# Swapping residues in a nanobody against a minor tail protein

Target, a minor tail protein from unclassified Caudoviricetes: MMNFHDARALAIANGGPLWAAEGLRGTYYVSPDGYETADVWILVDGAEEYLLGGDEDYVPMDKPVTVVFKRSGELVRISSLEARPLLRDAADVHDPDPTPPA

Starting nanobody (both chains numbered sequentially): QVQLVESGGALVQPGGSLRLSCAASGFTFSLRSMRWYRQAPGKEREWVAYISYDGSDTSYEDSVKGRFTISRDDARNTVYLQMNSLKPEDTAVYYCAKFDVDEGGIPYDSWGQGTQVTVSS

Backbone model:
């Protein structure tokens, strides 16, 4: 089973190149704060300029939500509409190894 | 509607103790981790303490370790910060906070209005 720390690492490696290839503003970042259900990690990712700096100009339209399956380690990207019921019932999770936390 | 209301701030002498409370409403408290931050005059807001959603994991900024204790009472939807051995450098407005997302799934923090703690002789 993949833990949250490794799920964040997977998303960083996968998402950085995609962020750049799509021409999105800012530097790709994966927050040490996220969510879990029984089956998945739900990651909070996006531009560092927003997630750490609070600059709303760096929030892209219709950004998908990054989800990692705990058992398989498969990473998928789903719409915010599809993610909403997952997020409603998910518990908060924090990666204890992010240094420094923001 | 998320609401976080801090209370318990006061003027105390060095070496004294205070307990801060943060009453929460408008969300499922037992699923959320909680944090305390503080902001001294002329300084940036800084993290102080963290407690996981089930209370099993806590952590603290180095300067408060051993003096401050974060705890939660899910029956009362309240998070606490017990502050002992207070020092003048602990003087700040103290805020509780929770991680949140908007309707589009974009993350932000929800903050309370803060409570003033002043440590002075």
């Amino acid at each position: 089973m993949m833990n949250f720390h490794d799920a964040r690492a997977l998303a960083i490696a996968n998402g950085g190149p995609l962020w750049a290839a799509e021409g999105l503003r800012g530097t790709y970042y994966v927050s040490p704060d996220g969510y879990e259900t029984a089956d998945v990690w739900i990651l909070v990712d996006g531009a560092e300029e927003y997630l750490l700096g609070g600059d709303e100009d760096y929030v892209p339209m219709d950004k998908p939500v990054t989800v990692v399956f705990k058992r398989s380690g498969e990473l998928v990207r789903i719409s915010s509409l599809e993610a909403r019921p997952l997020l409603r019932d998910a518990a908060d999770v924090h990666d204890p190894d992010p240094t420094p936390p923001a | 509607q998320v609401q976080l209301v801090e209370s318990g701030g006061a003027l105390v002498q060095p070496g004294g103790s205070l307990r801060l409370s943060c009453a929460a409403s408008g969300f499922t408290f037992s699923l959320r981790s909680m944090r305390w931050y503080r902001q001294a005059p002329g300084k940036e807001r800084e993290w102080v303490a963290y407690i996981s959603y089930d209370g099993s994991d806590t952590s603290y900024e180095d300067s408060v370790k051993g003096r401050f204790t974060i705890s939660r009472d899910d029956a009362r939807n309240t998070v606490y910060l017990q502050m002992n051995s207070l020092k003048p450098e602990d003087t700040a407005v103290y805020y509780c906070a929770k991680f949140d997302v908007d309707e589009g799934g974009i993350p932000y923090d929800s903050w309370g209005q803060g409570t003033q703690v002043t440590v002075s002789s």

All structures and outcomes here are computed predictions, not binding measurements.

## 1. R35->Y + V101->I

In the starting design, our first lead, binder R35 forms a salt bridge with target D33 and a hydrogen bond with H94. Binder V101 rests on target Y35. Do these swaps improve predicted recognition?

Result: No, it worsens sharply, and no reliable pose emerges. Losing the charge pair may contribute, though neither swap is isolated.

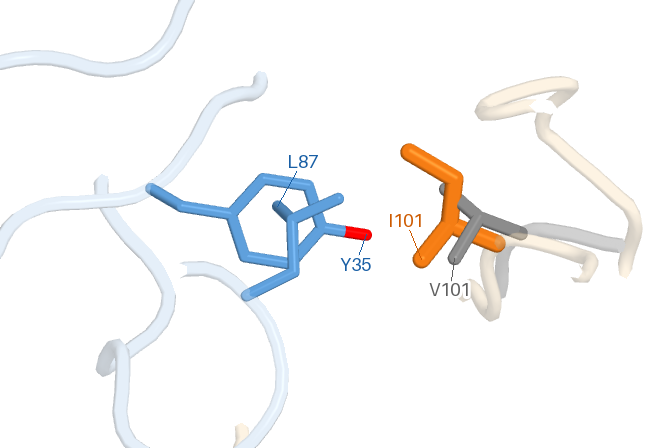
V101->I beside target Y35 and L87, with the old side chain gray, the new one orange and target residues blue. Each close-up shows one of several predicted models, with close polar atoms joined by dashes; the text counts only contacts that most of the models share.

## 2. R32->Y + S33->A + Y53->P + T58->P

Binder R32 pairs with target D92 and bonds to the A90 backbone. Binder S33 hydrogen-bonds to D92, Y53 touches target A91, and T58 has no stable partner. Does this variant retain, exceed or fall short of the current lead's predicted binding?

Result: It falls short, with uncertain placement. Lost bonds to D92 or backbone strain from the prolines could be responsible.

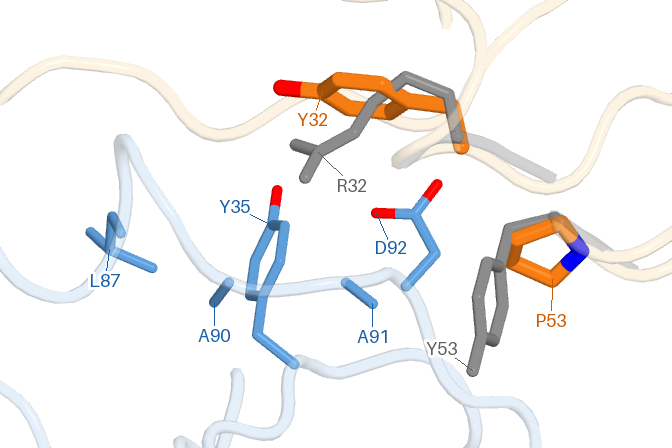
R32->Y and Y53->P laid onto the earlier pose, near target A90, A91 and D92.

## 3. R32->N + S33->K + R35->K + F99->W

Binder R32 and S33 hold target D92, R35 holds target D33 and H94, and F99 lies against target D33, Y35 and V44. Do the swaps weaken the modelled interaction?

Result: Yes, greatly, leaving no dependable pose. Asparagine lacks arginine's charge, and the larger residues at 33 and 99 may crowd the interface.

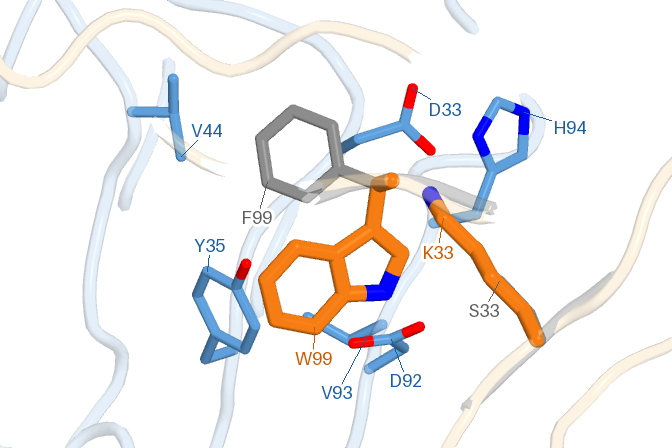
F99->W and S33->K laid onto the earlier pose, near target D33, Y35, V44 and D92.

## 4. R32->K + Y53->F + D100->E + G105->Q

Binder R32 and Y53 contact target A90 through D92. Binder D100 grazes target Y35, while G105 has no steady contact. True or false: this variant and the current lead are predicted to bind about equally?

Result: False; predicted binding is far worse, and the pose is unresolved. Lysine keeps the charge but perhaps misses arginine's bonding geometry, although any of the swaps could matter.

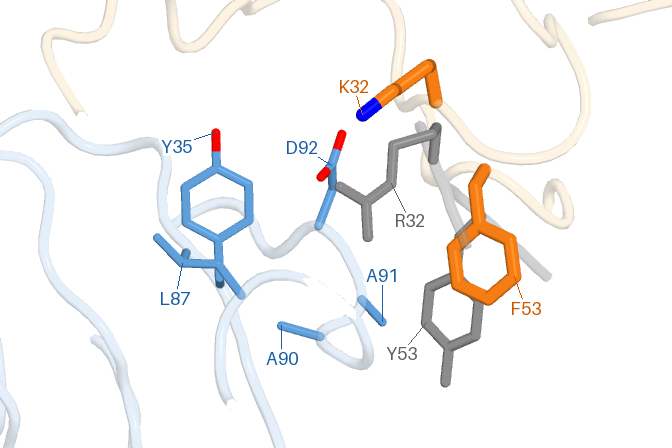
R32->K and Y53->F beside target A90, A91 and D92.

## 5. R32->N + E103->G

Binder R32 links target A90 and D92, whereas binder E103 only brushes target R84. Is recognition expected to improve?

Result: No, it is expected to worsen greatly, with no convincing placement. Since E103 makes so little contact, losing the R32 salt bridge is the likelier cause.

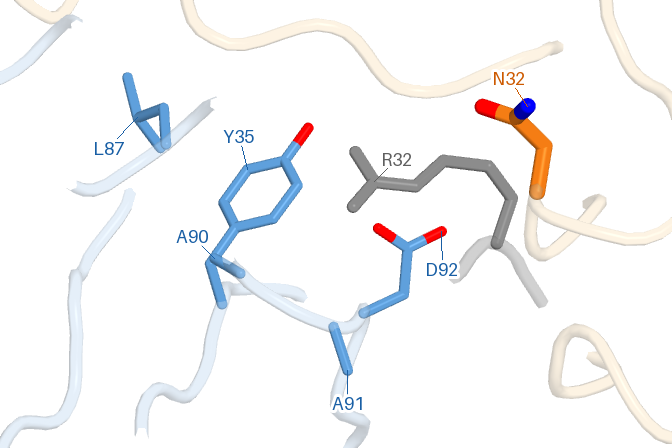
R32->N beside target A90, A91 and D92.

## 6. F29->L + L31->N + S33->G + I106->R

Binder L31 covers target D89 and A91 and, like S33, bonds to target D92. Binder I106 meets target Y50 and V59; F29 has no regular partner. Does predicted binding match, exceed or fall short of the current lead's?

Result: It falls far short, without a trustworthy pose. Three swaps in CDR1, the first binding loop, may disturb its backbone pairing with D92.

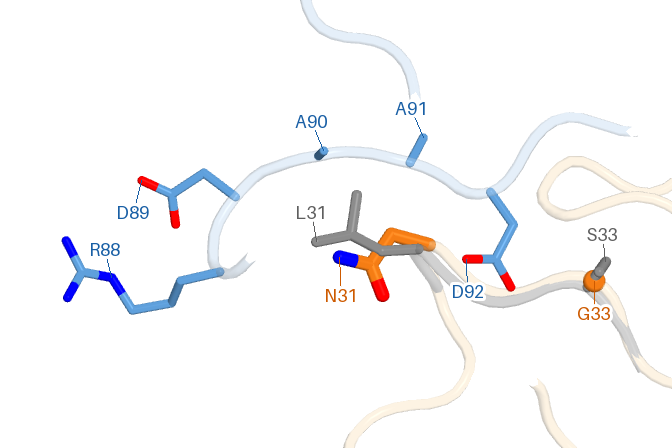
L31->N and S33->G laid onto the earlier pose, along target R88 through D92.

## 7. G105->R + P107->H

In the binder's CDR3 loop, G105 lacks a steady contact. P107 sits against target V44, Y50 and L51, with a backbone hydrogen bond to that Y50. Do these swaps weaken the predicted interaction?

Result: No, it tightens, and this variant becomes the current lead. The pose shifts: R105 meets target G54, while H107 has no lasting contact. The backbones of binder E103 and I106 bond to target Y50 and L51 respectively, though I106 leaves target Y50 and V59. The gain may come from this loop rearrangement as a whole.

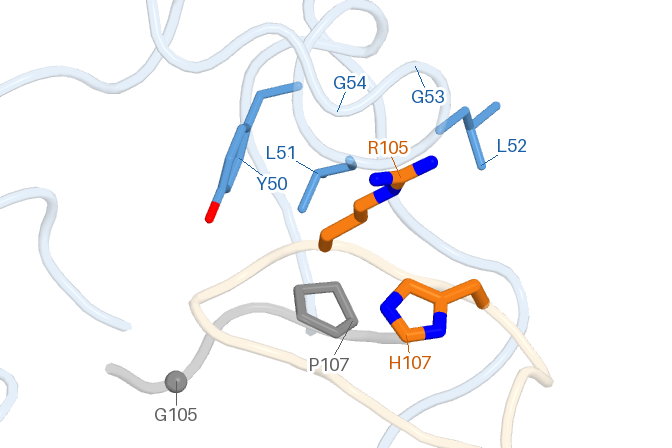
G105->R and P107->H near target Y50 through G54, with the old binder laid onto the new pose.

## 8. Y53->S + F99->K + R105->F + I106->R

Binder Y53 touches target A91, F99 touches target D33 and Y35, and R105 touches target G54. Binder I106 now lies against target S31, V44 and L51. True or false: predicted binding stays about the same?

Result: False; the variant is predicted to bind far better and becomes the current lead. In another shifted pose, F105 nestles among target V65, S80, A83, R84 and L87. R106 forms a salt bridge with target E56 and touches V59, while binder H107 reaches target V44 and Y50. S53 and K99 make only glancing contact. An aromatic ring against this largely helical patch, plus the new charge pair, plausibly explains the gain.

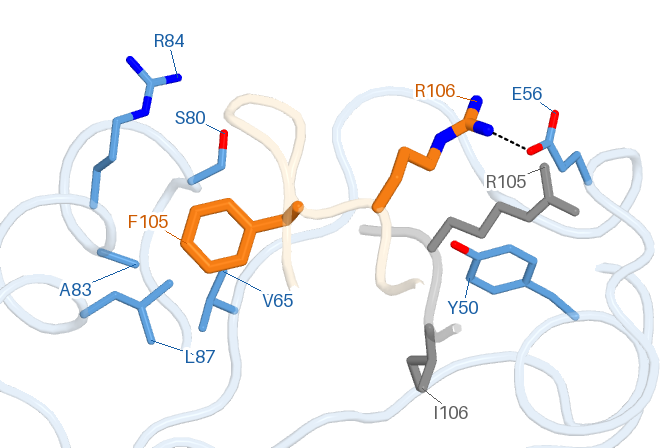
R105->F and I106->R near target E56, V65, A83 and L87, with the old binder laid onto the new pose.

## 9. R32->V + S33->D + S59->V + V101->F

Binder R32 and S33 still grip target D92. Binder V101 now touches target L87, and S59 has no consistent partner. Does modelled recognition improve?

Result: No, it deteriorates sharply, and no pose is credible. Removing a positive charge and adding a negative one beside D92 probably creates repulsion.

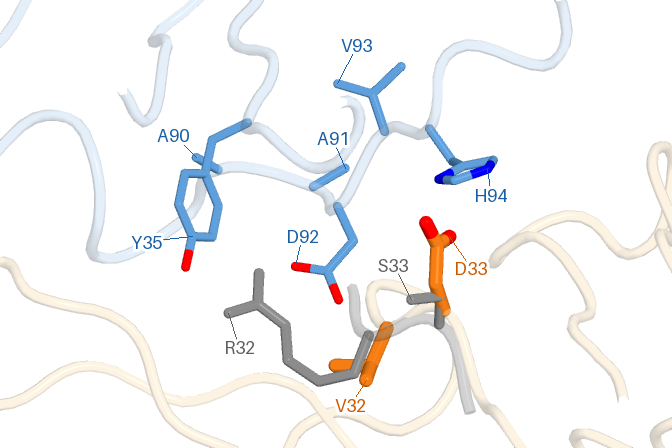
S33->D and R32->V beside target A90, D92 and H94.

## 10. S53->Y + H107->P

Both swaps restore starting residues. Binder S53 skims target A91 and D92, while H107 touches target V44 and bonds through its backbone to target Y50. Does the variant retain, exceed or fall short of the current lead's predicted binding?

Result: It exceeds it and takes over as the current lead. Y53 regains A91, and P107 keeps the backbone bond while fitting against target V44, Y50 and L51. Binder V101 and R106 gain contact with target Y35 and Y50 respectively, though S33 loses a hydrogen bond to D92. Proline may steady the remodelled loop, but tyrosine could share the credit.

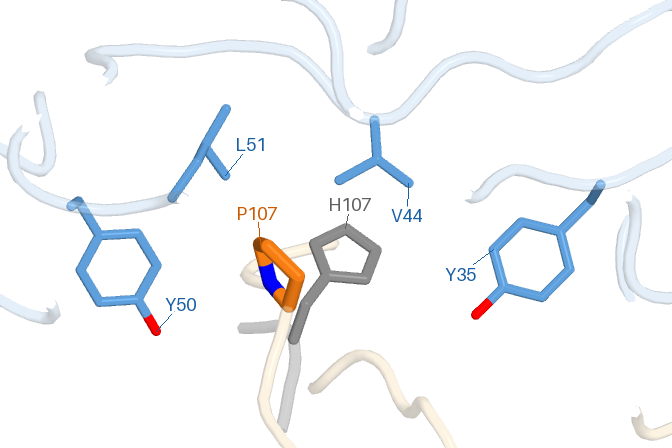
H107->P beside target V44, Y50 and L51.

## 11. R35->Y + F105->H

Binder R35 engages target D33 and H94, and F105 fills the patch around target A83. Is the interaction predicted to weaken?

Result: Yes, greatly. Binder Y35 hardly reaches D33, which pairs with binder K99 instead. H105 contacts target K63, P64 and V65 and bonds to K63 and S80, leaving A83, R84 and L87. The new polar contacts apparently cannot replace the arginine's bonds and the nonpolar packing.

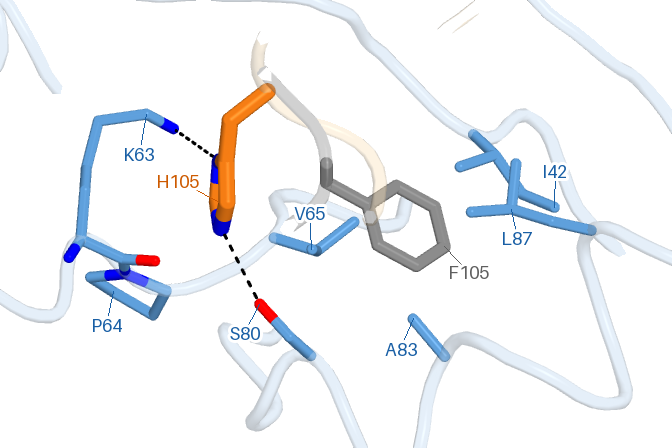
F105->H among target K63, P64, V65 and S80.

## 12. K99->F + G104->N + F105->G + R106->I

Binder K99 touches target D33, and G104 grazes target S80. F105 occupies the helical patch, while R106 contacts target Y50, E56 and V59. True or false: this variant is expected to bind about as well as the current lead?

Result: False; expected binding is much worse, with no settled pose. Giving up both the ring and the E56 salt bridge is the likely cost.

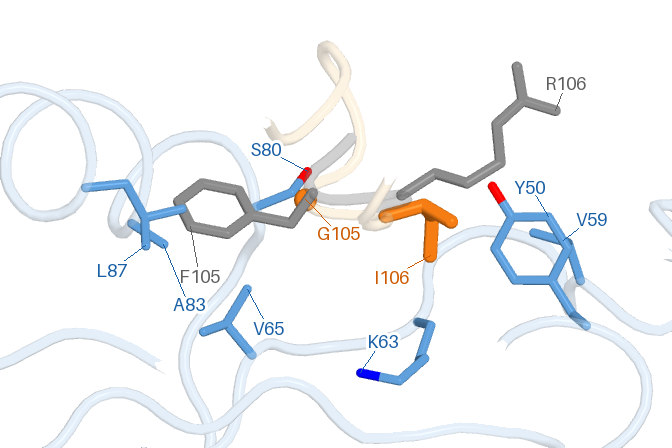
F105->G and R106->I near target Y50, V59, V65 and A83.

## 13. R32->K + S33->H + Y50->N + F105->L

Binder R32 and S33 meet target D92, binder Y50 leans on target H94, and F105 covers the helical patch. Do the swaps improve predicted recognition?

Result: No, it becomes far worse, and placement is unreliable. Several contact sites change together, so whether leucine alone could serve at 105 remains open.

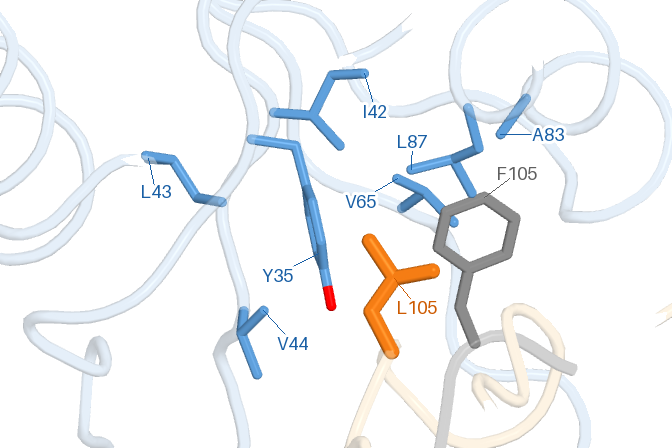
F105->L near target V65, A83 and L87.

## 14. L31->M + Y50->N

Binder L31 lies along target D89 through A91 and pairs backbones with D92. Binder Y50 rests on target H94. Is the current lead's predicted binding retained, exceeded or missed?

Result: The variant falls short. M31 preserves leucine's contacts, but N50 loses H94, as does binder R35. This suggests that the tyrosine supports the contacts around H94.

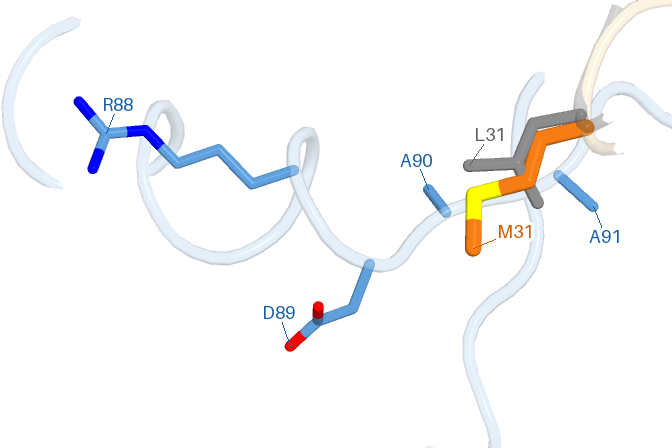
L31->M along target R88 through A91.

## 15. R35->S + Y53->I

Binder R35 bonds to target D33 and H94, and Y53 covers target A91. Do the swaps weaken the computed interaction?

Result: Yes, severely. S35 makes no stable contact, and I53 touches target D92 instead. Short, neutral serine probably cannot stand in for arginine.

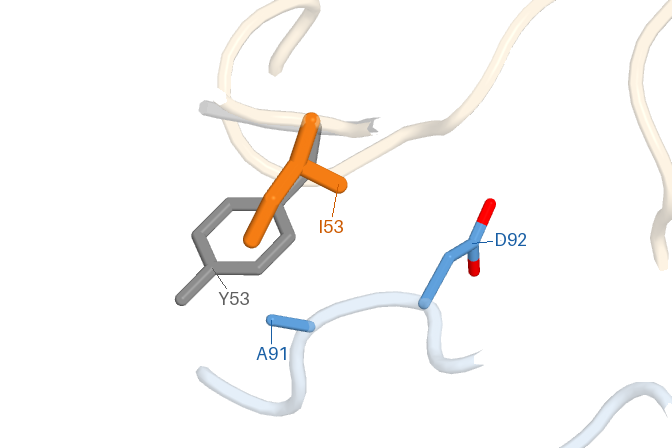
Y53->I beside target A91 and D92.

## 16. L31->K + F105->G

Binder L31 follows target D89 through D92, and F105 sits between target V65 and the helical patch. True or false: the variant and the current lead have similar predicted binding?

Result: False; the variant's is far worse. K31 keeps the backbone pairing and bonds to D89, but G105 loses the patch, and binder R35 loses its bond to target H94. The missing ring seems the main cause.

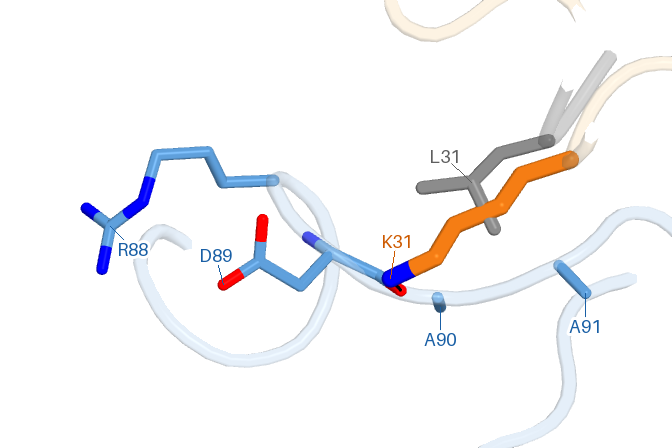
L31->K along target R88 through A91.

## What this target wants from a binder

The best design is variant 10, predicted to bind far better than the start. It carries F99->K + G105->F + I106->R.

Final sequence: QVQLVESGGALVQPGGSLRLSCAASGFTFSLRSMRWYRQAPGKEREWVAYISYDGSDTSYEDSVKGRFTISRDDARNTVYLQMNSLKPEDTAVYYCAKKDVDEGFRPYDSWGQGTQVTVSS

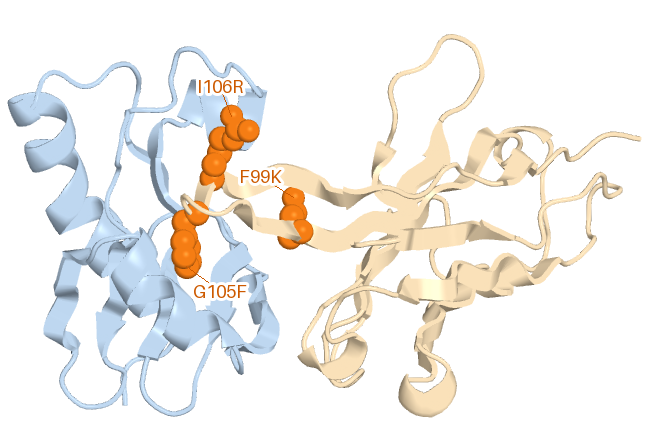
The final complex, with the target pale blue, the binder pale orange and side chains that differ from the start as orange spheres.

The predictions favor keeping binder L31, R32 and S33 along target D89 through D92, where they supply backbone pairing, a positive charge and a small polar side chain. They also favor arginine at binder 35 for target D33 and H94, with tyrosines at binder 50 and 53 against target H94 and A91.

In CDR3, they favor a nonpolar aromatic ring at 105 against target V65, A83 and L87, arginine at 106 near target E56, and proline at 107 against target V44, Y50 and L51. Context matters: R106 also appears in a losing variant, and one improvement removes P107.

They argue against replacing binder R32 or R35, putting bulk or charge at 33, or trading F105 for glycine or histidine. Because every variant combines swaps, each of these preferences remains an inference.